Engineer: The target is the DNA mismatch repair protein MutS-like N-terminal domain-containing protein from Bacteroidales.

Target sequence: METNNQNQEKSLLESYNWMKSKHPDAVFLFRSGDSYEAYKGDAERIGHTLSIGVSKESVGDMGTIPVVSFPMADLDVNLPKLIRKGLRVAICDKR

Starting nanobody, numbered sequentially along the chain: QVQLQESGGGLVQPGGSLRLSCAASGSISRIFLMGWYRQDPGKGRELVALIDEDGDTLYAGSVKGRFTISRDNAKNTVYLEMSSLKPEDTAVYYCNALIYDSVGRLIQFWGQGTQVTVSS

The two are predicted to dock like this:
């Protein structure tokens, strides 16, 4: 269980960090089950914009990083708020 | 609507080579990146390689030096040339693309997967 989740999280964060380096002005949302998640600086920007809490979570081998999460059902309400603040949104799956 | 179609998987002996292809079709304006992930049954998927629109690449450490990703922007196609294949490379390989939509968002798409089996 944890080894499989740790490998998936490590792979996700490696690709995320690379994608951010190539498109730093985009904020990334990752679909995880019935939720969307965002990480690191994106979590802080999204949490501030949406007025939702930012947690600190141990993800992969990166130690504790900021994470924001909201239910998938809230995307229709939350996405327009992000767009109105001028954020370019990338929508991805953790698959 | 966008579809990704993989091809090139199969059975190969250790030390062998395969070339995977993935073509994106549909209403495609601009592809930010394409790449490959792989998955063993009952496990999470892992990164294999990514390539952006400028040709810059990222490789997982386990495949670096053995696999080469390349991209044909005119055909909206990504390739994975796999050499020195090992039994641990056995997996379903999934094509991945992150594509701009009409309002400038980036949307991720996946293919159905192609099986690669490395066995004597």
């Amino acid at each position: 269980m944890e080894t499989n989740n740790q490998n998936q999280e490590k792979s996700l964060l490696e690709s995320y960090n690379w994608m951010k380096s190539k498109h730093p002005d985009a904020v990334f949302l990752f679909r995880s089950g019935d939720s969307y998640e965002a990480y690191k600086g994106d979590a802080e920007r999204i949490g501030h914009t949406l007025s939702i809490g930012v947690s600190k979570e141990s993800v992969g081998d990166m130690g504790t990083i900021p994470v924001v999460s909201f239910p998938m059902a809230d995307l229709d309400v939350n996405l327009p708020k992000l767009i109105r603040k001028g954020l370019r949104v990338a929508i991805c799956d953790k698959r | 609507q966008v579809q990704l179609q993989e091809s090139g998987g199969g059975l190969v002996q250790p030390g062998g080579s395969l070339r995977l292809s993935c073509a994106a079709s549909g209403s495609i304006s601009r592809i930010f990146l394409m790449g490959w992930y792989r998955q063993d049954p009952g496990k999470g998927r892992e990164l294999v390689a990514l390539i952006d629109e400028d040709g810059d690449t990222l490789y997982a450490g386990s495949v670096k030096g053995r696999f080469t990703i390349s991209r044909d922007n005119a055909k909206n196609t990504v390739y994975l040339e796999m050499s020195s294949l090992k039994p641990e490379d056995t997996a379903v390989y999934y094509c991945n693309a992150l594509i701009y939509d009409s309002v400038g968002r980036l949307i991720q798409f996946w293919g159905q997967g192609t099986q690669v089996t490395v066995s004597s």

Analyst: All structures and binding effects here are computational predictions, not experimental measurements.

Engineer: What does R105I in the binder's CDR3 do?

Analyst: It ranks higher than the starting design and becomes the parent. Arginine rests against target L79, whereas isoleucine reaches both L79 and I83 on that helix, although binder L106 loses contact with target H23. A branched hydrocarbon probably suits this hydrophobic patch better than a long, charged side chain.

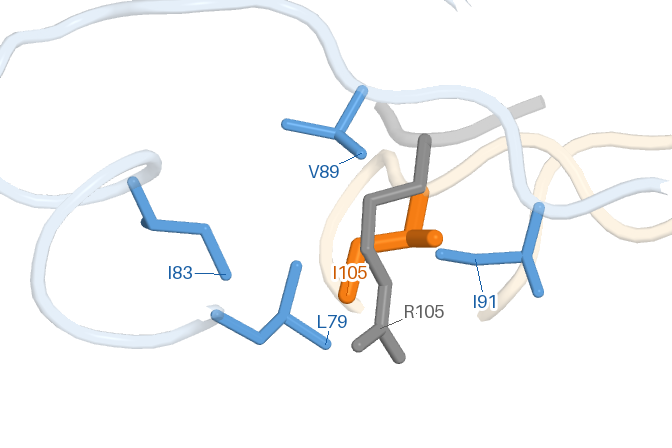
R105I beside target L79, I83, V89 and I91, with the old side chain in gray, the new one in orange and target residues in blue. These views use one predicted model apiece and draw its polar contacts as dashes; the text goes by what most predictions agree on, which may be fewer bonds.

Engineer: With I105 in place, how does L98P in CDR3 fare?

Analyst: Predicted affinity decreases sharply. The parent's leucine lies against target C92, but the proline candidate cannot be placed reliably on the target. Proline restricts the backbone and lacks an amide hydrogen, so it may distort the base of CDR3.

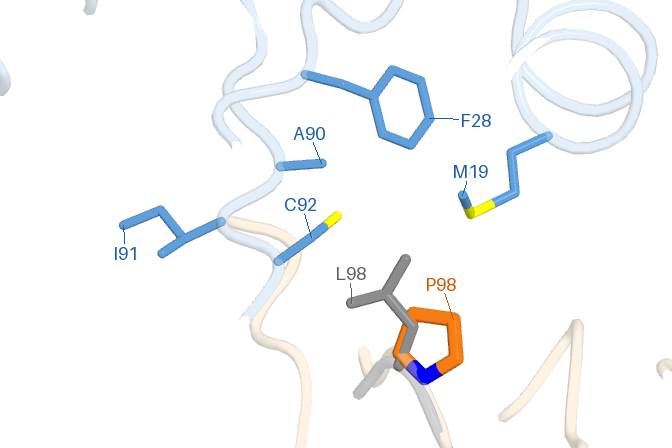
L98P with target M19, F28, A90, I91 and C92.

Engineer: And F32M in CDR1?

Analyst: It ranks about level with the parent, so F32 stays. Both side chains sit against target H23, while binder Y100 stops packing against target R88. Methionine seems an adequate nonpolar substitute, suggesting that this contact does not require an aromatic ring.

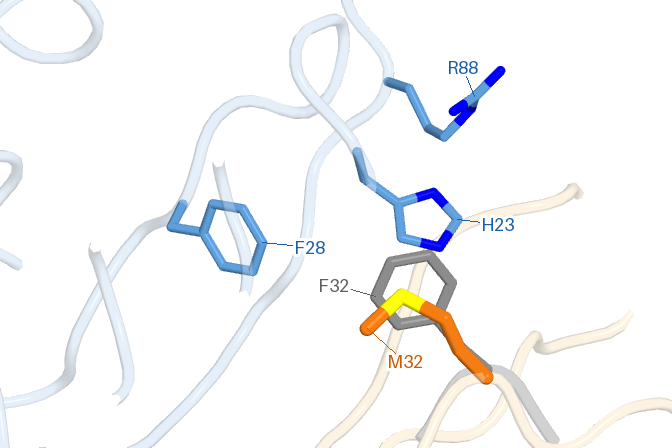
F32M near target H23, F28 and R88.

Engineer: What about Y100R in CDR3?

Analyst: That substitution is expected to hurt. In the parent, tyrosine leans on target R88 and hydrogen-bonds to it, but arginine finds no lasting partner, perhaps because the positive charges avoid each other. Binder D52 gains a salt bridge to target K22, while binder L47 and I107 lose their packing against target E14 and I91, respectively.

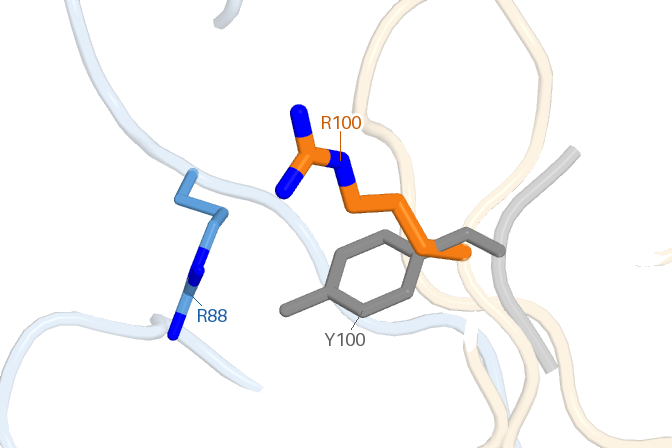
Y100R alongside target R88.

Engineer: How does D52S in CDR2 compare?

Analyst: Predicted affinity is essentially unchanged, and the parent stands. Aspartate contacts target W18 and hydrogen-bonds to target H23; serine keeps W18 and trades the hydrogen bond for contact with target K22. Binder D54 also gains a salt bridge to K22, while binder L47 and L50 lose packing against target E14 and S15. These gains and losses may cancel.

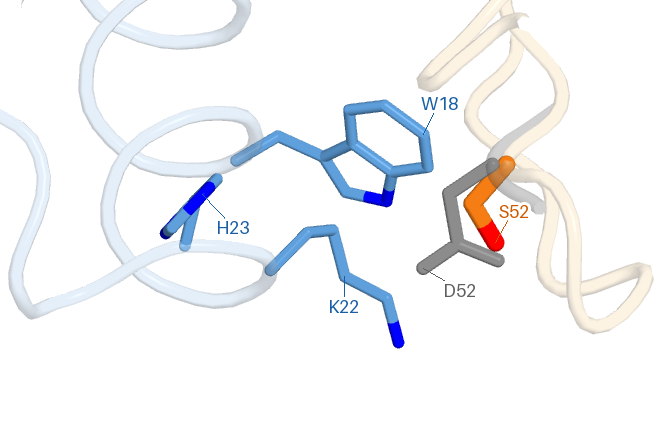
D52S with target W18, K22 and H23.

Engineer: What happens with Y100F in CDR3?

Analyst: This candidate ranks lower. Phenylalanine keeps the ring but lacks the hydroxyl, and it only grazes target H23 and R88. Both replacements of Y100 lose the hydrogen bond and the packing with R88, which suggests that the hydroxyl helps hold the ring in place.

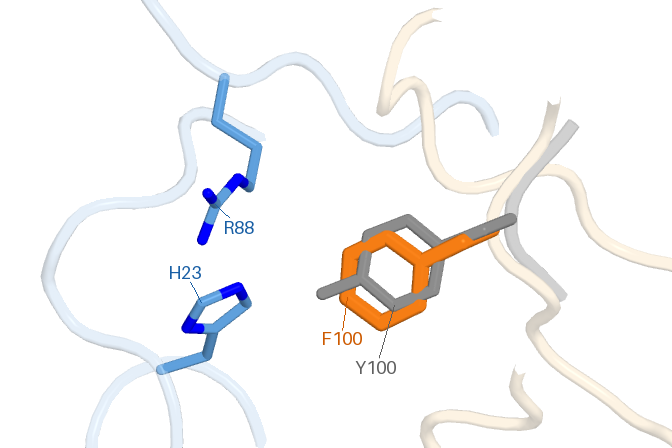
Y100F near target H23 and R88.

Engineer: And D52T, back in CDR2?

Analyst: It ranks about the same as the parent and is not kept. Like serine, threonine touches target W18 and K22 without aspartate's hydrogen bond to H23. Binder L47 and L50 again lose their packing against target E14 and S15. In this parent, position 52 appears to accept several small polar side chains.

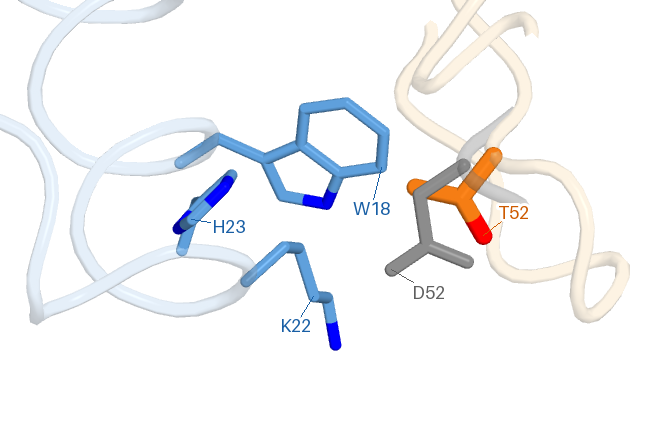
D52T beside target W18, K22 and H23.

Engineer: What is the prediction for F32R in CDR1?

Analyst: It is expected to hurt badly. Arginine retains phenylalanine's contact with target H23 and adds both a hydrogen bond to it and a salt bridge to target D25. However, it also brings positive charge close to target R88, and binder W110 loses contact with target R95. Repulsion and the cost of stripping water from a charge may outweigh the new bonds, which would fit the tolerance for neutral methionine.

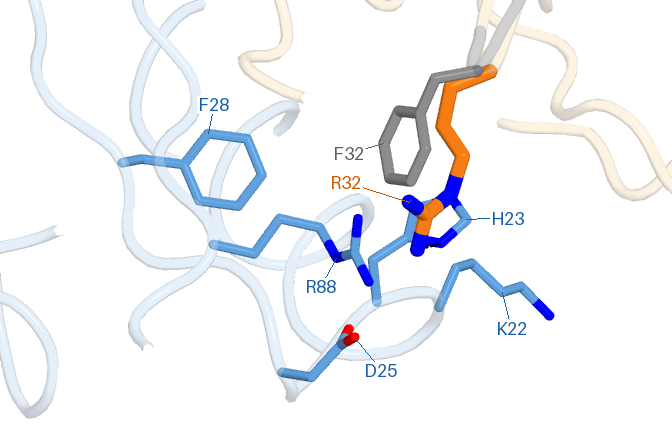
F32R among target K22, H23, D25, F28 and R88.

Engineer: Where does T57Y in CDR2 land?

Analyst: About even with the parent, which keeps T57. Threonine and tyrosine each only brush target W18. The larger ring gains no real foothold, so this position probably contributes little to the interface.

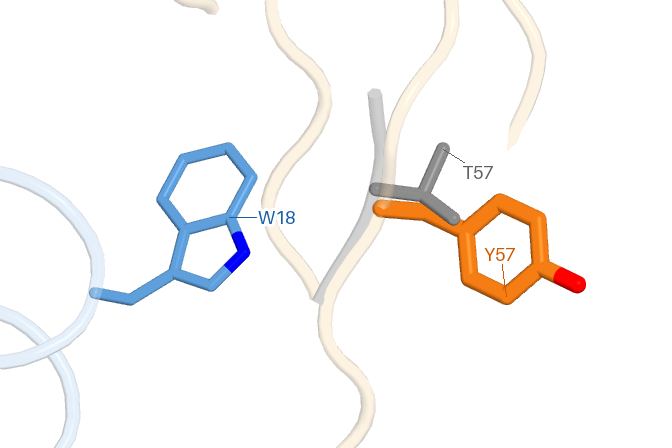
T57Y with target W18.

Engineer: How about its neighbor, with D56G?

Analyst: Predicted affinity decreases. Binder D56 lies against target K22 and forms a salt bridge with it, whereas glycine has only a glancing contact with target W18. Losing the charge pair is the likely cause, though glycine may also loosen CDR2.

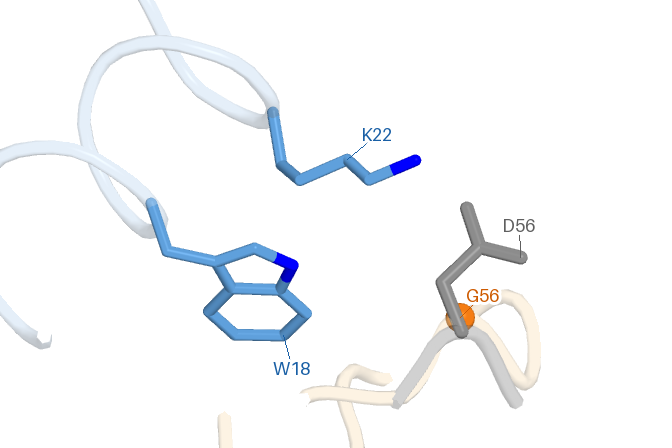
D56G near target W18 and K22.

Engineer: What does I105K do in CDR3?

Analyst: It ranks far lower. Isoleucine covers target L79 and I83, while the lysine candidate has no dependable binding arrangement from which to read contacts. Both lysine and the original arginine trail isoleucine, supporting the inference that this patch prefers a nonpolar partner.

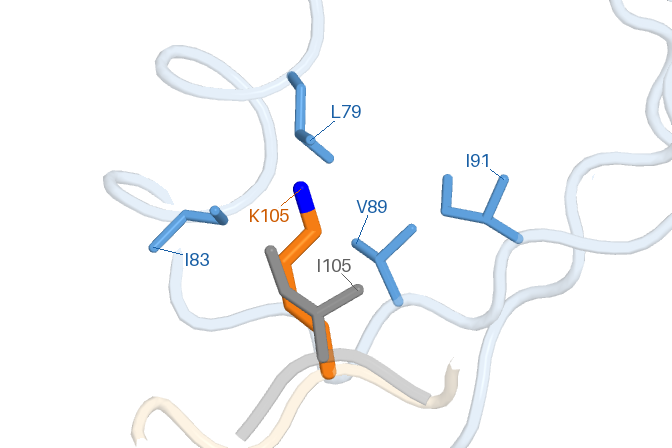
I105K laid onto the parent's pose, with target L79, I83, V89 and I91.

Engineer: And L33D in CDR1?

Analyst: Predicted affinity increases greatly, and this candidate becomes the parent, carrying R105I+L33D. Leucine sits against target W18 and M19; aspartate keeps W18, gives up M19 and hydrogen-bonds to target H23. Around it, binder D52 gains packing and a salt bridge with target K22, and binder L98 settles against H23. Binder D56, Y100 and I107 lose packing against target K22, R88 and I91, respectively. A short hydrogen-bond acceptor may seat the binder better beside the histidine, even at the expense of hydrophobic contact.

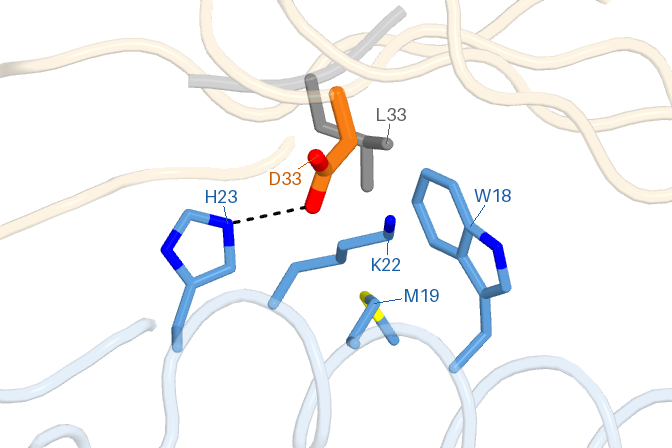
L33D with target W18, M19, K22 and H23.

Engineer: On that parent, how does L98D in CDR3 fare?

Analyst: It ranks much lower. Leucine now rests against target H23, and with aspartate no trustworthy pose emerges. A carboxylate here might be poorly solvated or repel binder D33, though no contacts are available to confirm either idea. Together with the proline result, this points to keeping leucine.

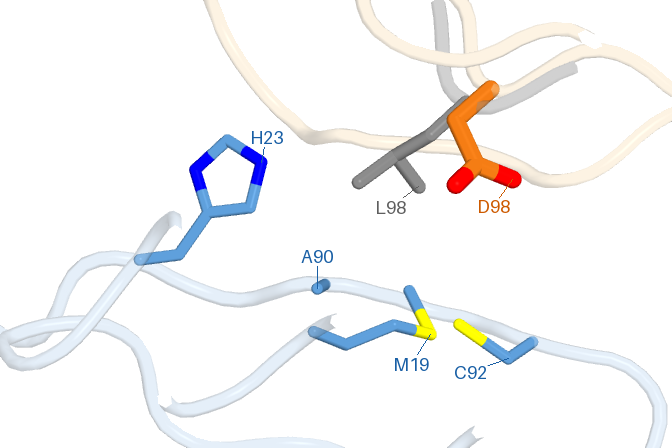
L98D with target M19, H23, A90 and C92.

Engineer: What about E53I in CDR2?

Analyst: Predicted affinity holds roughly steady, so E53 remains. Neither glutamate nor isoleucine makes a persistent contact with the target, which probably explains why such different chemistry matters so little.

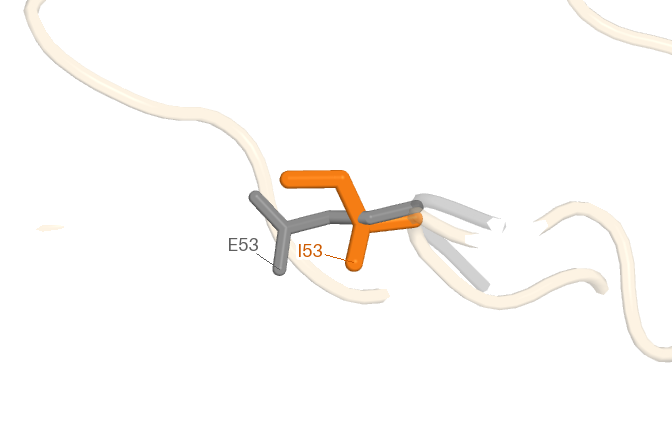
E53I, with no target residue close enough to be drawn.

Engineer: How does I107M in CDR3 compare?

Analyst: It is expected to hurt considerably. Isoleucine only skims target I91 in this parent; methionine makes fuller contact, and binder L106 gains contact with target R88. Yet the backbone hydrogen bond between binder G104 and target V89 disappears. CDR3 pairs with this target strand through its backbone, and disturbing that pairing may cost more than the added packing returns.

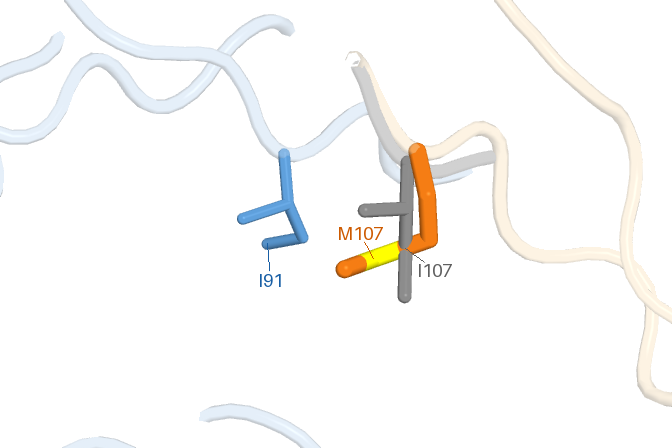
I107M beside target I91.

Engineer: And D33Q in CDR1?

Analyst: Predicted affinity decreases steeply, so D33 stays. Glutamine contacts target W18 and M19, as leucine does, and loses the hydrogen bond to H23. Packing appears between binder D56 and target K22, and between binder I105 and I107 and target I91. It disappears from binder L47, D52 and L98 against target E14, K22 and H23, respectively. Much of this reverses the L33D rearrangement, suggesting that polarity alone is insufficient and that aspartate's short reach, its charge or both matter.

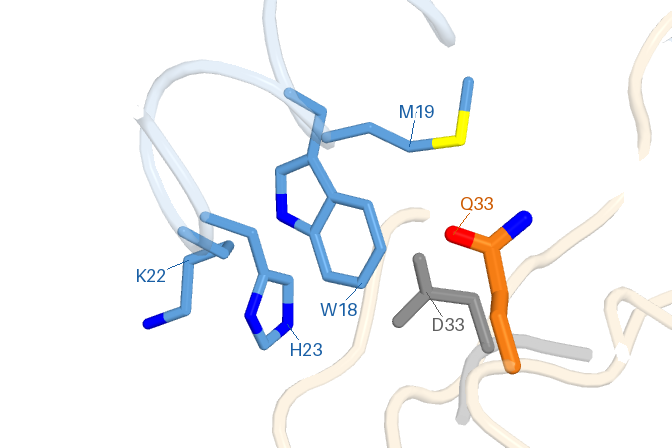
D33Q near target W18, M19, K22 and H23.

Engineer: Which design is best overall?

Analyst: R105I+L33D, which ranks far higher than the starting nanobody and has a confidently predicted interface.

Final sequence: QVQLQESGGGLVQPGGSLRLSCAASGSISRIFDMGWYRQDPGKGRELVALIDEDGDTLYAGSVKGRFTISRDNAKNTVYLEMSSLKPEDTAVYYCNALIYDSVGILIQFWGQGTQVTVSS

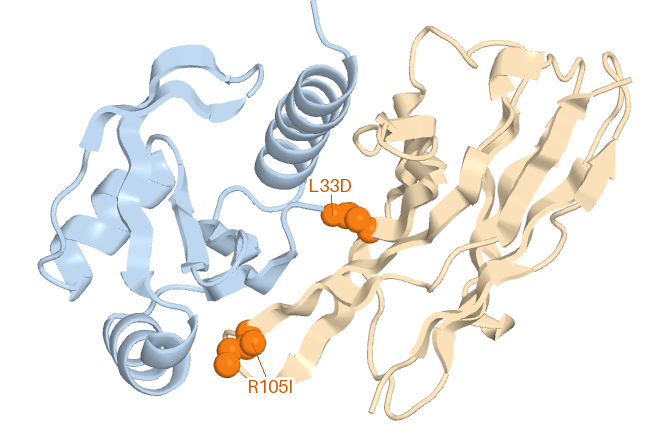
The whole final complex, with the target in pale blue, the binder in pale orange and the side chains from R105I+L33D as orange spheres.

Engineer: What does this target want from a binder?

Analyst: The predictions favor a nonpolar side chain such as isoleucine at binder position 105, against target L79 and I83, and aspartate at 33, hydrogen-bonded to target H23. Around that histidine, they favor leucine at binder 98 and phenylalanine or methionine at 32. Target K22 pairs with binder D52 and D56. Before L33D, serine or threonine can replace D52, while removing the D56 side chain is expected to hurt. In that same background, tyrosine is preferred at 100.

The modelled interface also rests on backbone pairing of binder G104, L106 and Q108 with target V89 and I91, and keeping I107 appears to preserve it. Binder L50 and L58 cover target W18, and framework residues reach target N4, S11, E14 and R95, although no substitution tests these positions.

The predictions argue against positive charge at binder 32, 100 or 105, proline or aspartate at 98, leucine or glutamine at 33, and methionine at 107. The substitutions at peripheral positions 53 and 57 make little difference. Added contacts are not favored when they come with like charges close together or a lost backbone hydrogen bond.